Side-chain swaps in a minibinder against an Aquincola DUF3297 family protein

The site considered here mixes two kinds of chemistry. Its strands carry hydrophobic side chains that favor burial, while its loops are rich in charged and polar groups that are costly to strip of water. A binder has to accommodate both. The target is a DUF3297 family protein from Aquincola, possibly a single domain of it, and the binder is a 93-residue minibinder. All structures and binding outcomes below are computer predictions, and none is measured.

Target sequence: MTDADNRPPLPDHLSIDPRSPHHVAAVFEHDIGIRFNGKEMTNVEEYCVSAGWVKVPAGKTLDRKGRPLLLQLKGKVEPFYR

Starting binder sequence: GNNSDEDAATKALIAAAINIALEIIKDIIKNGAKEITDETRKKIEKLKKILEKIGIDVDFDIDDYDLDDKELAKFVLDFVKSIFDILKSLKNQ

Folding the sequences together gives this model.
């Protein structure tokens, strides 16, 4: 049977890091976009809609543990499926 | 309403942050990327304060990195260039 939209709801808080407690593997089976302040933003590694932020890497800059150094940008967050 | 005044203030802060980022980049390049001077450190702190007002939290402290002076200067240069790119993207809205 044809389903119009059977994808799981996008969570309030989501991380691409599979070690994060906010990682929800099921949603990553689909193509996810993030709008930030009304404009789509790529490179988003983590978001929280209710708290109003996204985390993005600072280019190729790494933190002390060799992971991307993340910047937190405050604003209106709107995740969506394509 | 006052939404246009708040937008103008935010755009002015973005422009100020862009200018400080450019100053930092130019300072490091003029120094041959050999070190981060005390003057440049002050500009980095000023940039971080303006970024916070724009709503950008920077969890970055150059003193936390165990790098020699030249490696630190290159790291800071790359970091500030990344900030500049993000600020230009925000300004172009």
């Amino acid at each position: 049977m044809t389903d119009a939209d059977n994808r799981p709801p996008l969570p309030d808080h989501l991380s691409i890091d599979p070690r994060s407690p906010h990682h929800v593997a099921a949603v990553f089976e689909h193509d996810i976009g993030i709008r930030f302040n009304g404009k789509e933003m790529t490179n988003v590694e983590e978001y929280c809609v209710s708290a109003g932020w996204v985390k993005v890497p600072a280019g190729k800059t790494l933190d002390r543990k060799g992971r991307p150094l993340l910047l937190q940008l405050k604003g209106k967050v709107e995740p969506f499926y394509r | 309403g006052n939404n246009s005044d708040e937008d103008a203030a935010t755009k002015a802060l973005i422009a100020a942050a862009i200018n400080i980022a450019l100053e930092i980049i130019k300072d490091i390049i003029k120094n041959g990327a050999k070190e981060i001077t005390d003057e440049t450190r002050k500009k980095i702190e000023k940039l971080k304060k303006i970024l916070e007002k724009i709503g950008i939290d920077v969890d970055f402290d150059i003193d936390d990195y165990d790098l020699d002076d030249k490696e630190l200067a290159k790291f800071v240069l790359d970091f500030v260039k990344s900030i500049f790119d993000i600020l230009k993207s925000l300004k172009n809205q």

The model finds no reliable placement for the starting binder. Each variant is made from the best design so far and compared with it, and every swap is in the binder.

Variant 1. With asparagine in place of Ser82, the target is predicted to find the binder an unchanged partner. The swap exchanges one small polar side chain for another in the binder's third helix. Neither version docks reliably, so there are no contacts to compare, and serine stays.

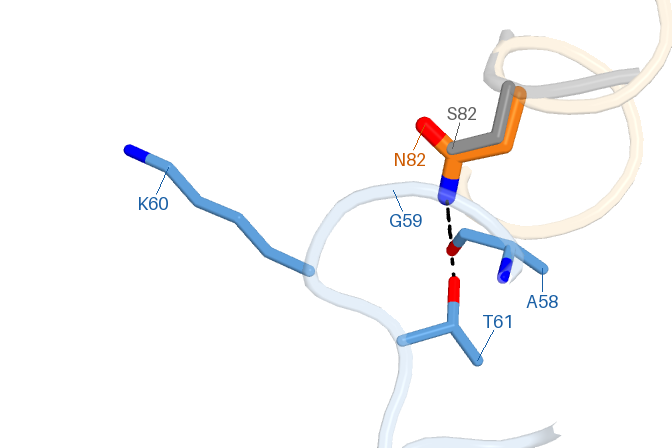
Asparagine in place of binder Ser82 near target Ala58, Gly59, Lys60 and Thr61, with the old side chain gray, the new one orange and target residues blue. These views use one predicted model apiece and draw its polar contacts as dashes; a bond that most other predictions lack is treated as absent in the text.

Variant 2. Methionine in place of Ile56 appears to be neutral for predicted binding. This loop position stays hydrophobic, trading a branched side chain for a more flexible one. The binder's placement remains uncertain, and the swap is set aside.

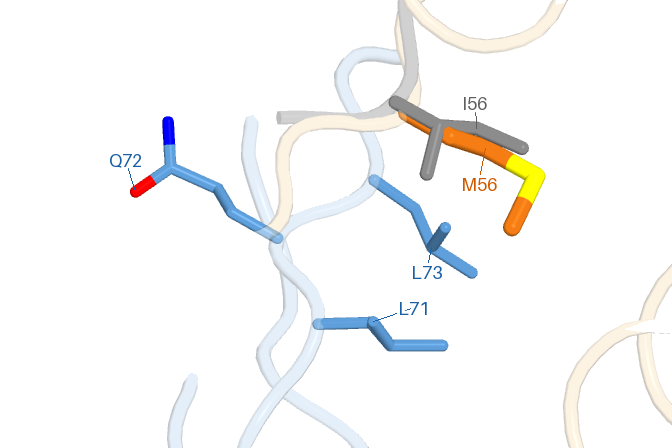
Methionine in place of binder Ile56, with target Leu71, Gln72 and Leu73.

Variant 3. No effect on affinity is expected from glutamine in place of Asp57. Removing a negative charge from this loop position leaves the binder without a defined position on the target. Aspartate is retained.

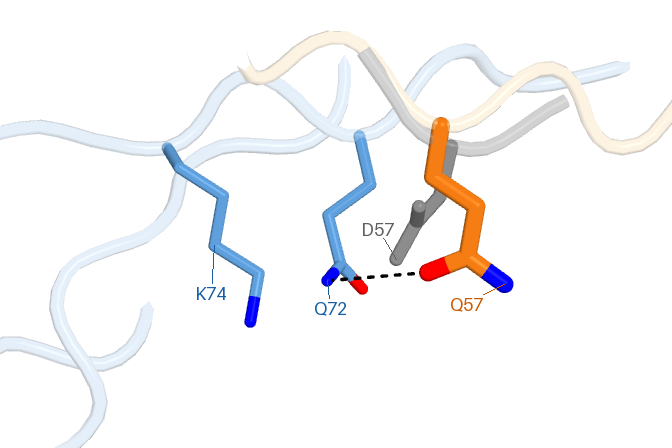
Glutamine in place of binder Asp57, with target Gln72 and Lys74.

Variant 4. The variant with glutamine in place of Gly55 is modelled to engage the target about as strongly as the best design so far. It adds a polar side chain and limits the loop's backbone freedom, but no dependable complex emerges. Glycine stays.

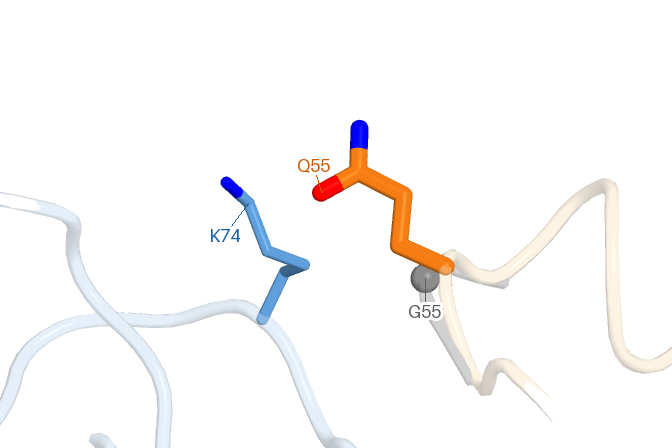
Glutamine in place of binder Gly55, with target Lys74.

Variant 5. If asparagine stands in place of Gln93, predicted binding is about the same. The binder's last residue keeps its amide on a shorter side chain. Docking is still unresolved, and the swap is not taken up.

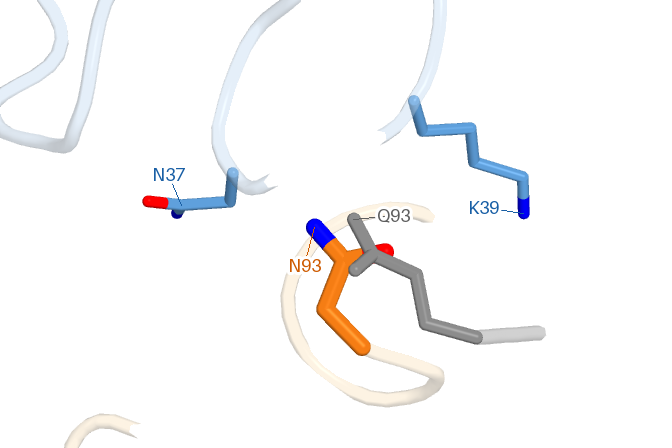
Asparagine in place of binder Gln93, with target Asn37 and Lys39.

Variant 6. Histidine in place of Gln93 makes no real difference to computed binding. A polar ring does no more than an amide to settle the binder, so the starting sequence stands. Ties between designs that do not dock say little about what a position needs in a formed interface.

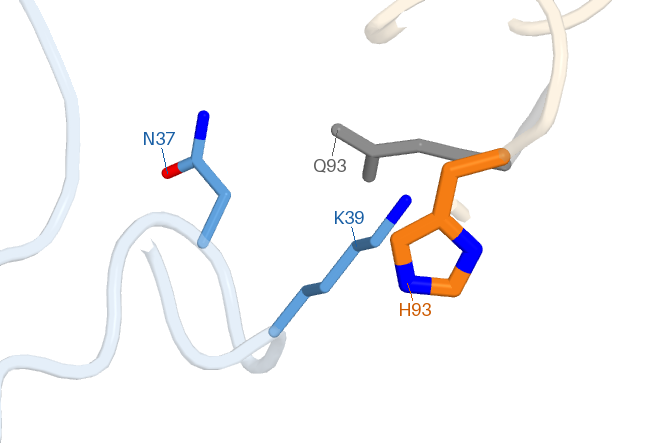
Histidine in place of binder Gln93, with target Asn37 and Lys39.

Variant 7. The predicted effect on affinity of proline in place of Asp59 is beneficial. The binder now takes up a defined position, with Pro59, in a loop, lightly touching target Leu69, Leu70 and Leu71. A nonpolar ring plausibly suits this run of leucines better than a carboxylate does. Since the contact is light, proline may also help by stiffening the loop in a shape that fits the neighboring strand. The swap is carried forward.

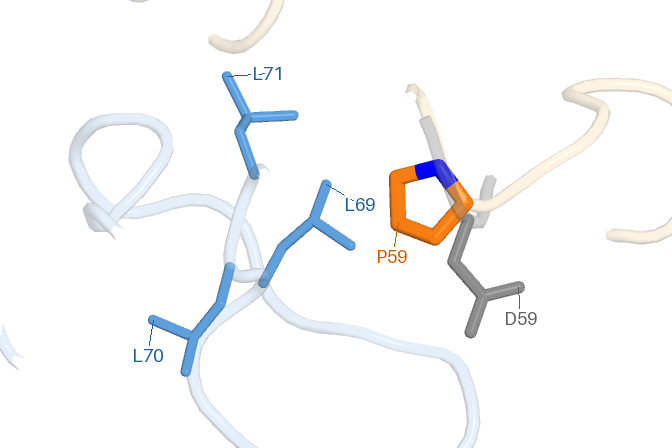
Proline in place of binder Asp59, with target Leu69, Leu70 and Leu71.

Variant 8. The variant with phenylalanine in place of Ser89 is predicted to engage the target more strongly than the best design so far. Serine, late in the third helix, makes no lasting contact, whereas the ring lies against target Lys39, Glu40 and Met41. Lysine and glutamate have hydrocarbon stems beneath their charged tips, and together with methionine these probably offer a nonpolar shelf. Binder Gln93 also gains a hydrogen bond to the backbone of target Phe36. Phe89 is kept.

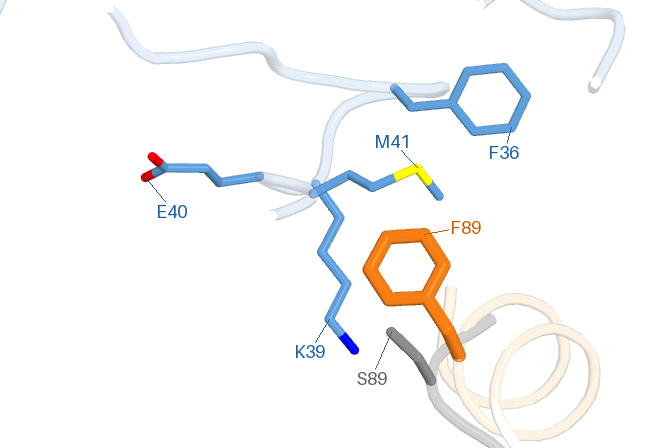
Phenylalanine in place of binder Ser89, with target Phe36, Lys39, Glu40 and Met41.

Variant 9. With asparagine in place of Phe75, the target is expected to find the binder a looser partner. The ring, on the third helix, rests against target Thr61 and Leu69, while asparagine keeps only Thr61. In this setting the smaller, polar residue seems to give up a hydrophobic contact with nothing in return. The swap is not adopted here.

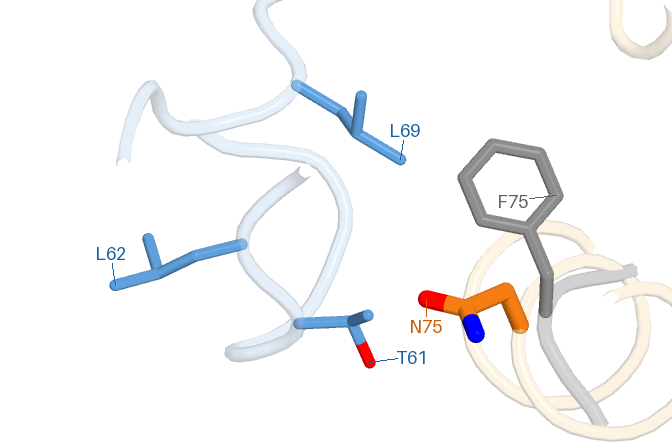
Asparagine in place of binder Phe75, with target Thr61, Leu62 and Leu69.

Variant 10. Leucine in place of Phe89 amounts to a loss for predicted binding. Leucine still meets target Met41 but no longer reaches Lys39 or Glu40. Hydrophobicity alone therefore seems insufficient, and the breadth of the ring is probably what spans all three residues. Phe89 remains.

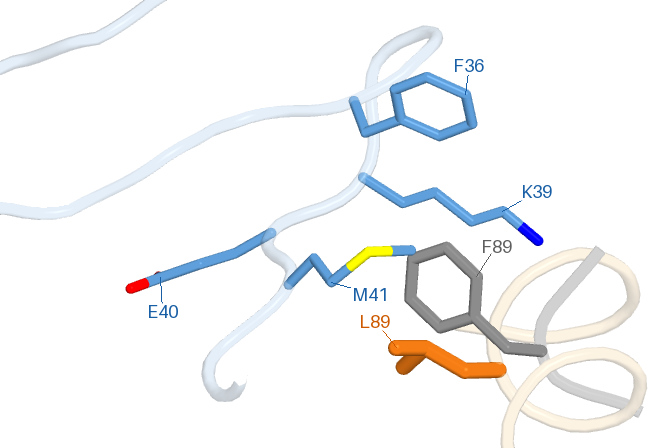
Leucine in place of binder Phe89, with target Phe36, Lys39, Glu40 and Met41.

Variant 11. Tyrosine in place of Gly55, glutamine in place of Asp57, threonine in place of Asp78 and arginine in place of Asn92 have, together, a detrimental effect on predicted affinity. Binder positions 55 and 57 keep their backbone-to-backbone hydrogen bonds with target Lys74 and Gln72, respectively, and the tyrosine adds packing against Lys74. In the third helix, threonine grazes target Thr61 just as aspartate does. Arg92 puts a positive charge near target Lys39, which asparagine only brushes, and binder Phe89 loses contact with target Glu40. Repulsion is a plausible cause, but no swap can be singled out. All four are dropped.

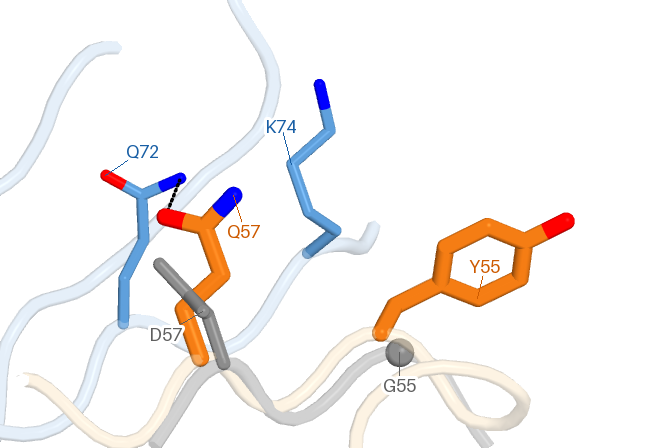
Tyrosine in place of binder Gly55 and glutamine in place of binder Asp57, with target Gln72 and Lys74.

Variant 12. The variant with tyrosine in place of Phe79 is computed to engage the target less strongly than the best design so far. Phenylalanine, in the third helix, sits against target Ala58 and Leu71, and tyrosine keeps both and adds Leu69. The contacts alone do not explain the loss. The hydroxyl may be costly to bury in these nonpolar surroundings, or the larger side chain may crowd them. Tyrosine is not retained.

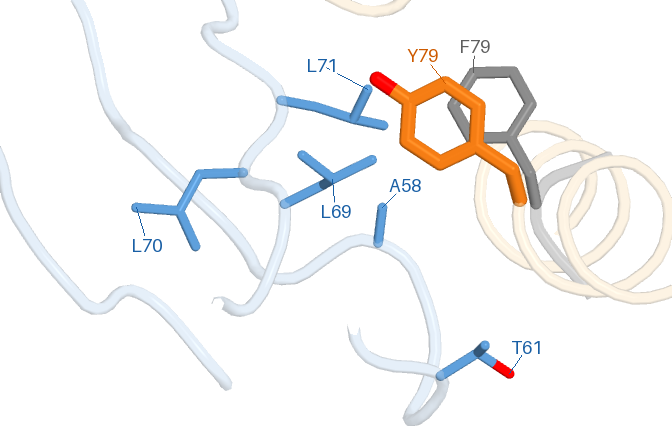
Tyrosine in place of binder Phe79, with target Ala58, Thr61, Leu69, Leu70 and Leu71.

Variant 13. If histidine stands in place of Phe60, the target is predicted to hold the binder about as well as before. The loop phenylalanine leans on target Leu69, whereas histidine has no persistent partner. That contact seems to contribute little, perhaps because binder Pro59 is beside the same leucine. With no gain from the swap, Phe60 stays.

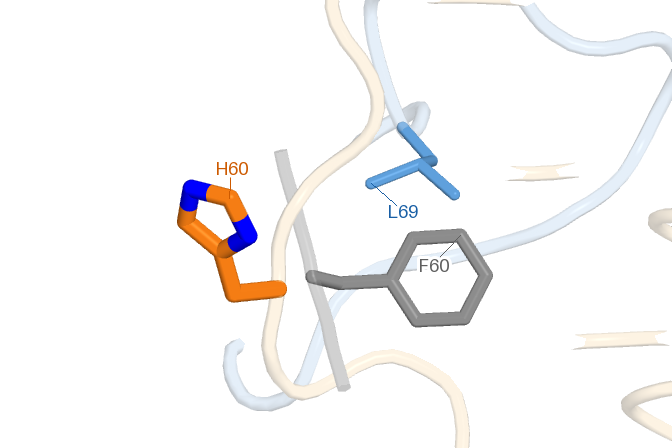
Histidine in place of binder Phe60, with target Leu69.

Variant 14. Lysine in place of Ile56, glutamate in place of Asp57, tyrosine in place of Phe60 and arginine in place of Tyr65 add up to a large loss for predicted binding. Before these loop swaps, binder Ile56 contacts target Leu73, Asp57 shares a backbone hydrogen bond with target Gln72, Phe60 meets target Leu69, and Tyr65 lies against target Arg64. Afterwards the binder has no reliable placement at all. A charge beside a leucine and an arginine facing another arginine are both likely liabilities, although their shares cannot be separated. None of the four is kept.

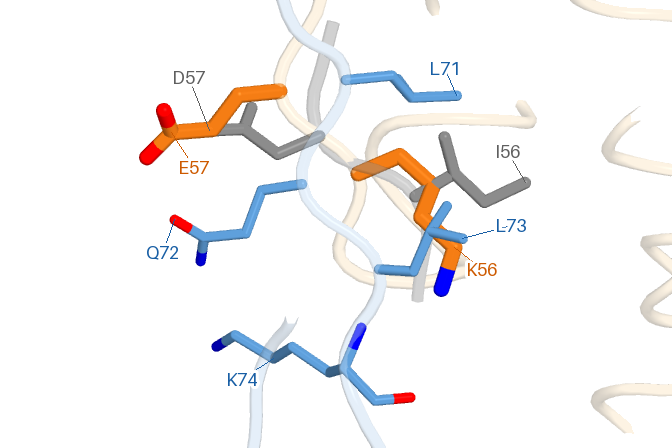
Lysine in place of binder Ile56 and glutamate in place of binder Asp57, with target Leu71, Gln72, Leu73 and Lys74.

Variant 15. The expected effect on affinity of leucine in place of Phe79 is favorable. The ring's packing against target Ala58 and Leu71 gives way to light touches on Ala58, Thr61 and Leu69, so more contact is not the explanation. Taken with the tyrosine result, this suggests that space is limited and that a smaller nonpolar side chain lets the helix settle more comfortably against the target loop. Leu79 is carried forward.

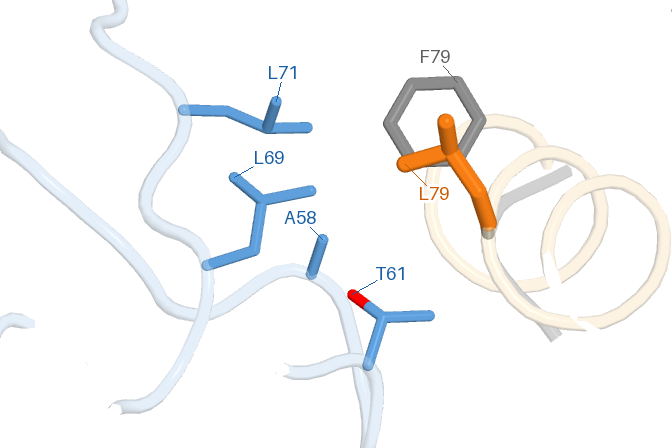
Leucine in place of binder Phe79, with target Ala58, Thr61, Leu69 and Leu71.

Variant 16. The variant with arginine in place of Lys70, asparagine in place of Phe75, asparagine in place of Asp78 and isoleucine in place of Phe84 is predicted to engage the target more strongly than the best design so far. All four lie in the third helix, where positions 70 and 84 make no sustained target contact before or after. Position 75 trades packing on target Thr61 for a hydrogen bond to the backbone of target Leu62, and position 78 goes from grazing Thr61 to lying against target Lys60 and Thr61. Binder Asp64 gains a salt bridge with target Arg64, while binder Leu79 gains packing and a backbone hydrogen bond with Thr61. Asn75 is unfavorable alone in variant 9, but here it has a hydrogen-bond partner, and the phenylalanine it replaces no longer packs against target Leu69. Its value may thus depend on its neighbors. The gain belongs to the set, and all four swaps are kept.

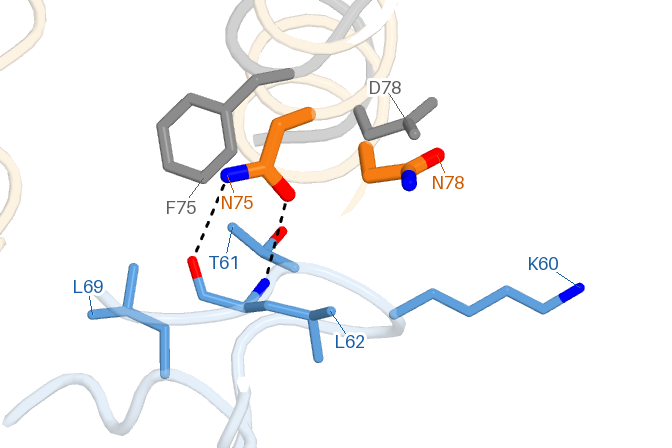
Asparagine in place of each of binder Asp78 and Phe75, with target Lys60, Thr61, Leu62 and Leu69.

Variant 17. With aspartate in place of Asn78, the target is predicted to find the binder a looser partner. This reversal isolates one swap of the preceding set. Packing against target Lys60 and Thr61 fades to a light touch on Thr61. Binder Asn75 loses its hydrogen bond to target Leu62, binder Leu79 loses its packing on Thr61, and binder Asp64 exchanges its salt bridge with target Arg64 for a backbone hydrogen bond. Although a nearby lysine might seem to invite an acid, the neutral amide apparently fits more closely, perhaps because it sheds water more easily. Asn78 stays.

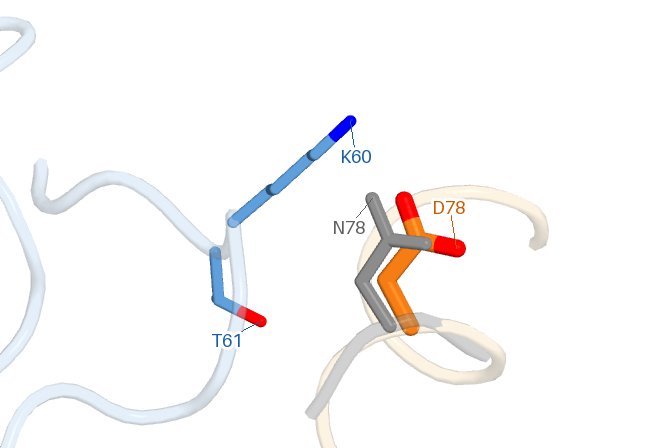
Aspartate in place of binder Asn78, with target Lys60 and Thr61.

Variant 18. Aspartate in place of Ile50 leaves modelled binding essentially where it is. Neither residue, in the binder's second helix, keeps any contact with the target, which probably explains the tie. The result does not establish that the binder's own fold tolerates the charge, and isoleucine is retained.

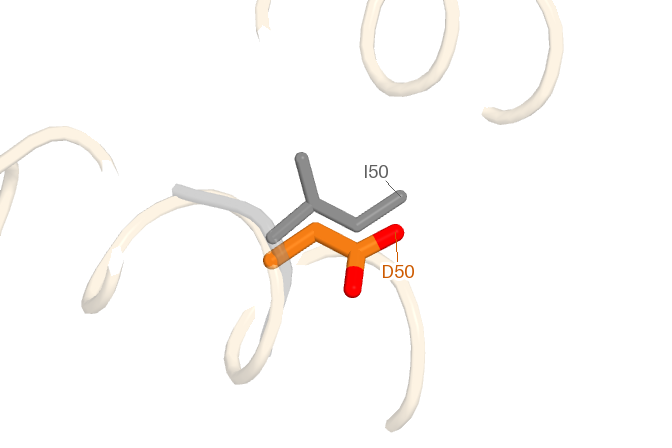
Aspartate in place of binder Ile50, with no target residue near enough to be drawn.

The best design overall is variant 16, which carries Pro59, Arg70, Asn75, Asn78, Leu79, Ile84 and Phe89. It is predicted to bind far better than the starting design, and its interface is modelled with confidence.

Final binder sequence: GNNSDEDAATKALIAAAINIALEIIKDIIKNGAKEITDETRKKIEKLKKILEKIGIDVPFDIDDYDLDDRELAKNVLNLVKSIIDILKFLKNQ

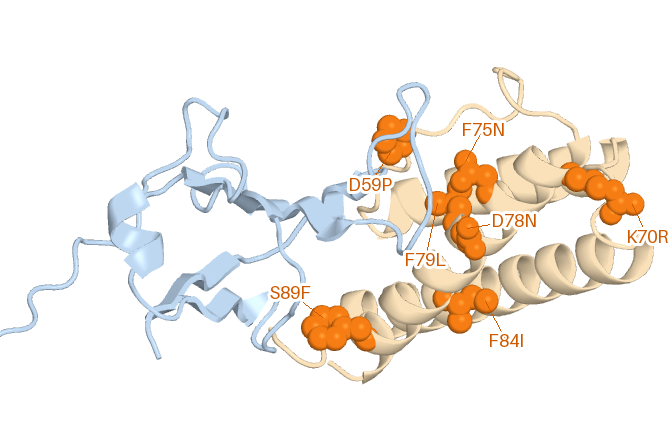
The whole final complex, with the target pale blue, the binder pale orange and side chains that differ from the start shown as orange spheres.

The predictions favor a binder that meets three parts of this target. Along the target stretch from Leu69 to Lys74, they favor backbone pairing backed by nonpolar side chains. Binder Gly55 and Asp57 hydrogen-bond through their backbones to target Lys74 and Gln72, while binder Val58, Pro59 and Phe60 cover target Leu69 to Leu71. Proline at 59 is the swap that first gives a defined complex, whereas the ring at 60 appears dispensable.

At the target loop from Ala58 to Arg64, the predictions favor modest size and neutral polar groups on the third helix: leucine at binder position 79, asparagine at 78 and, in their company, asparagine at 75. Binder Ser82 rests on target Ala58, and binder Asp64 supplies an opposite charge for target Arg64.

At the target patch from Phe36 to Met41, they favor a broad aromatic ring at binder position 89. Nearby, binder Leu90 and Gln93 meet target Phe36, and binder Ile86 covers target Leu73.

The predictions disfavor serine or leucine at binder position 89, aromatic bulk at 79, aspartate at 59 or 78, and asparagine at 75 without its supporting swaps. Positive charges at binder positions 56, 65 and 92 also seem best avoided, although that evidence comes only from variants with several swaps.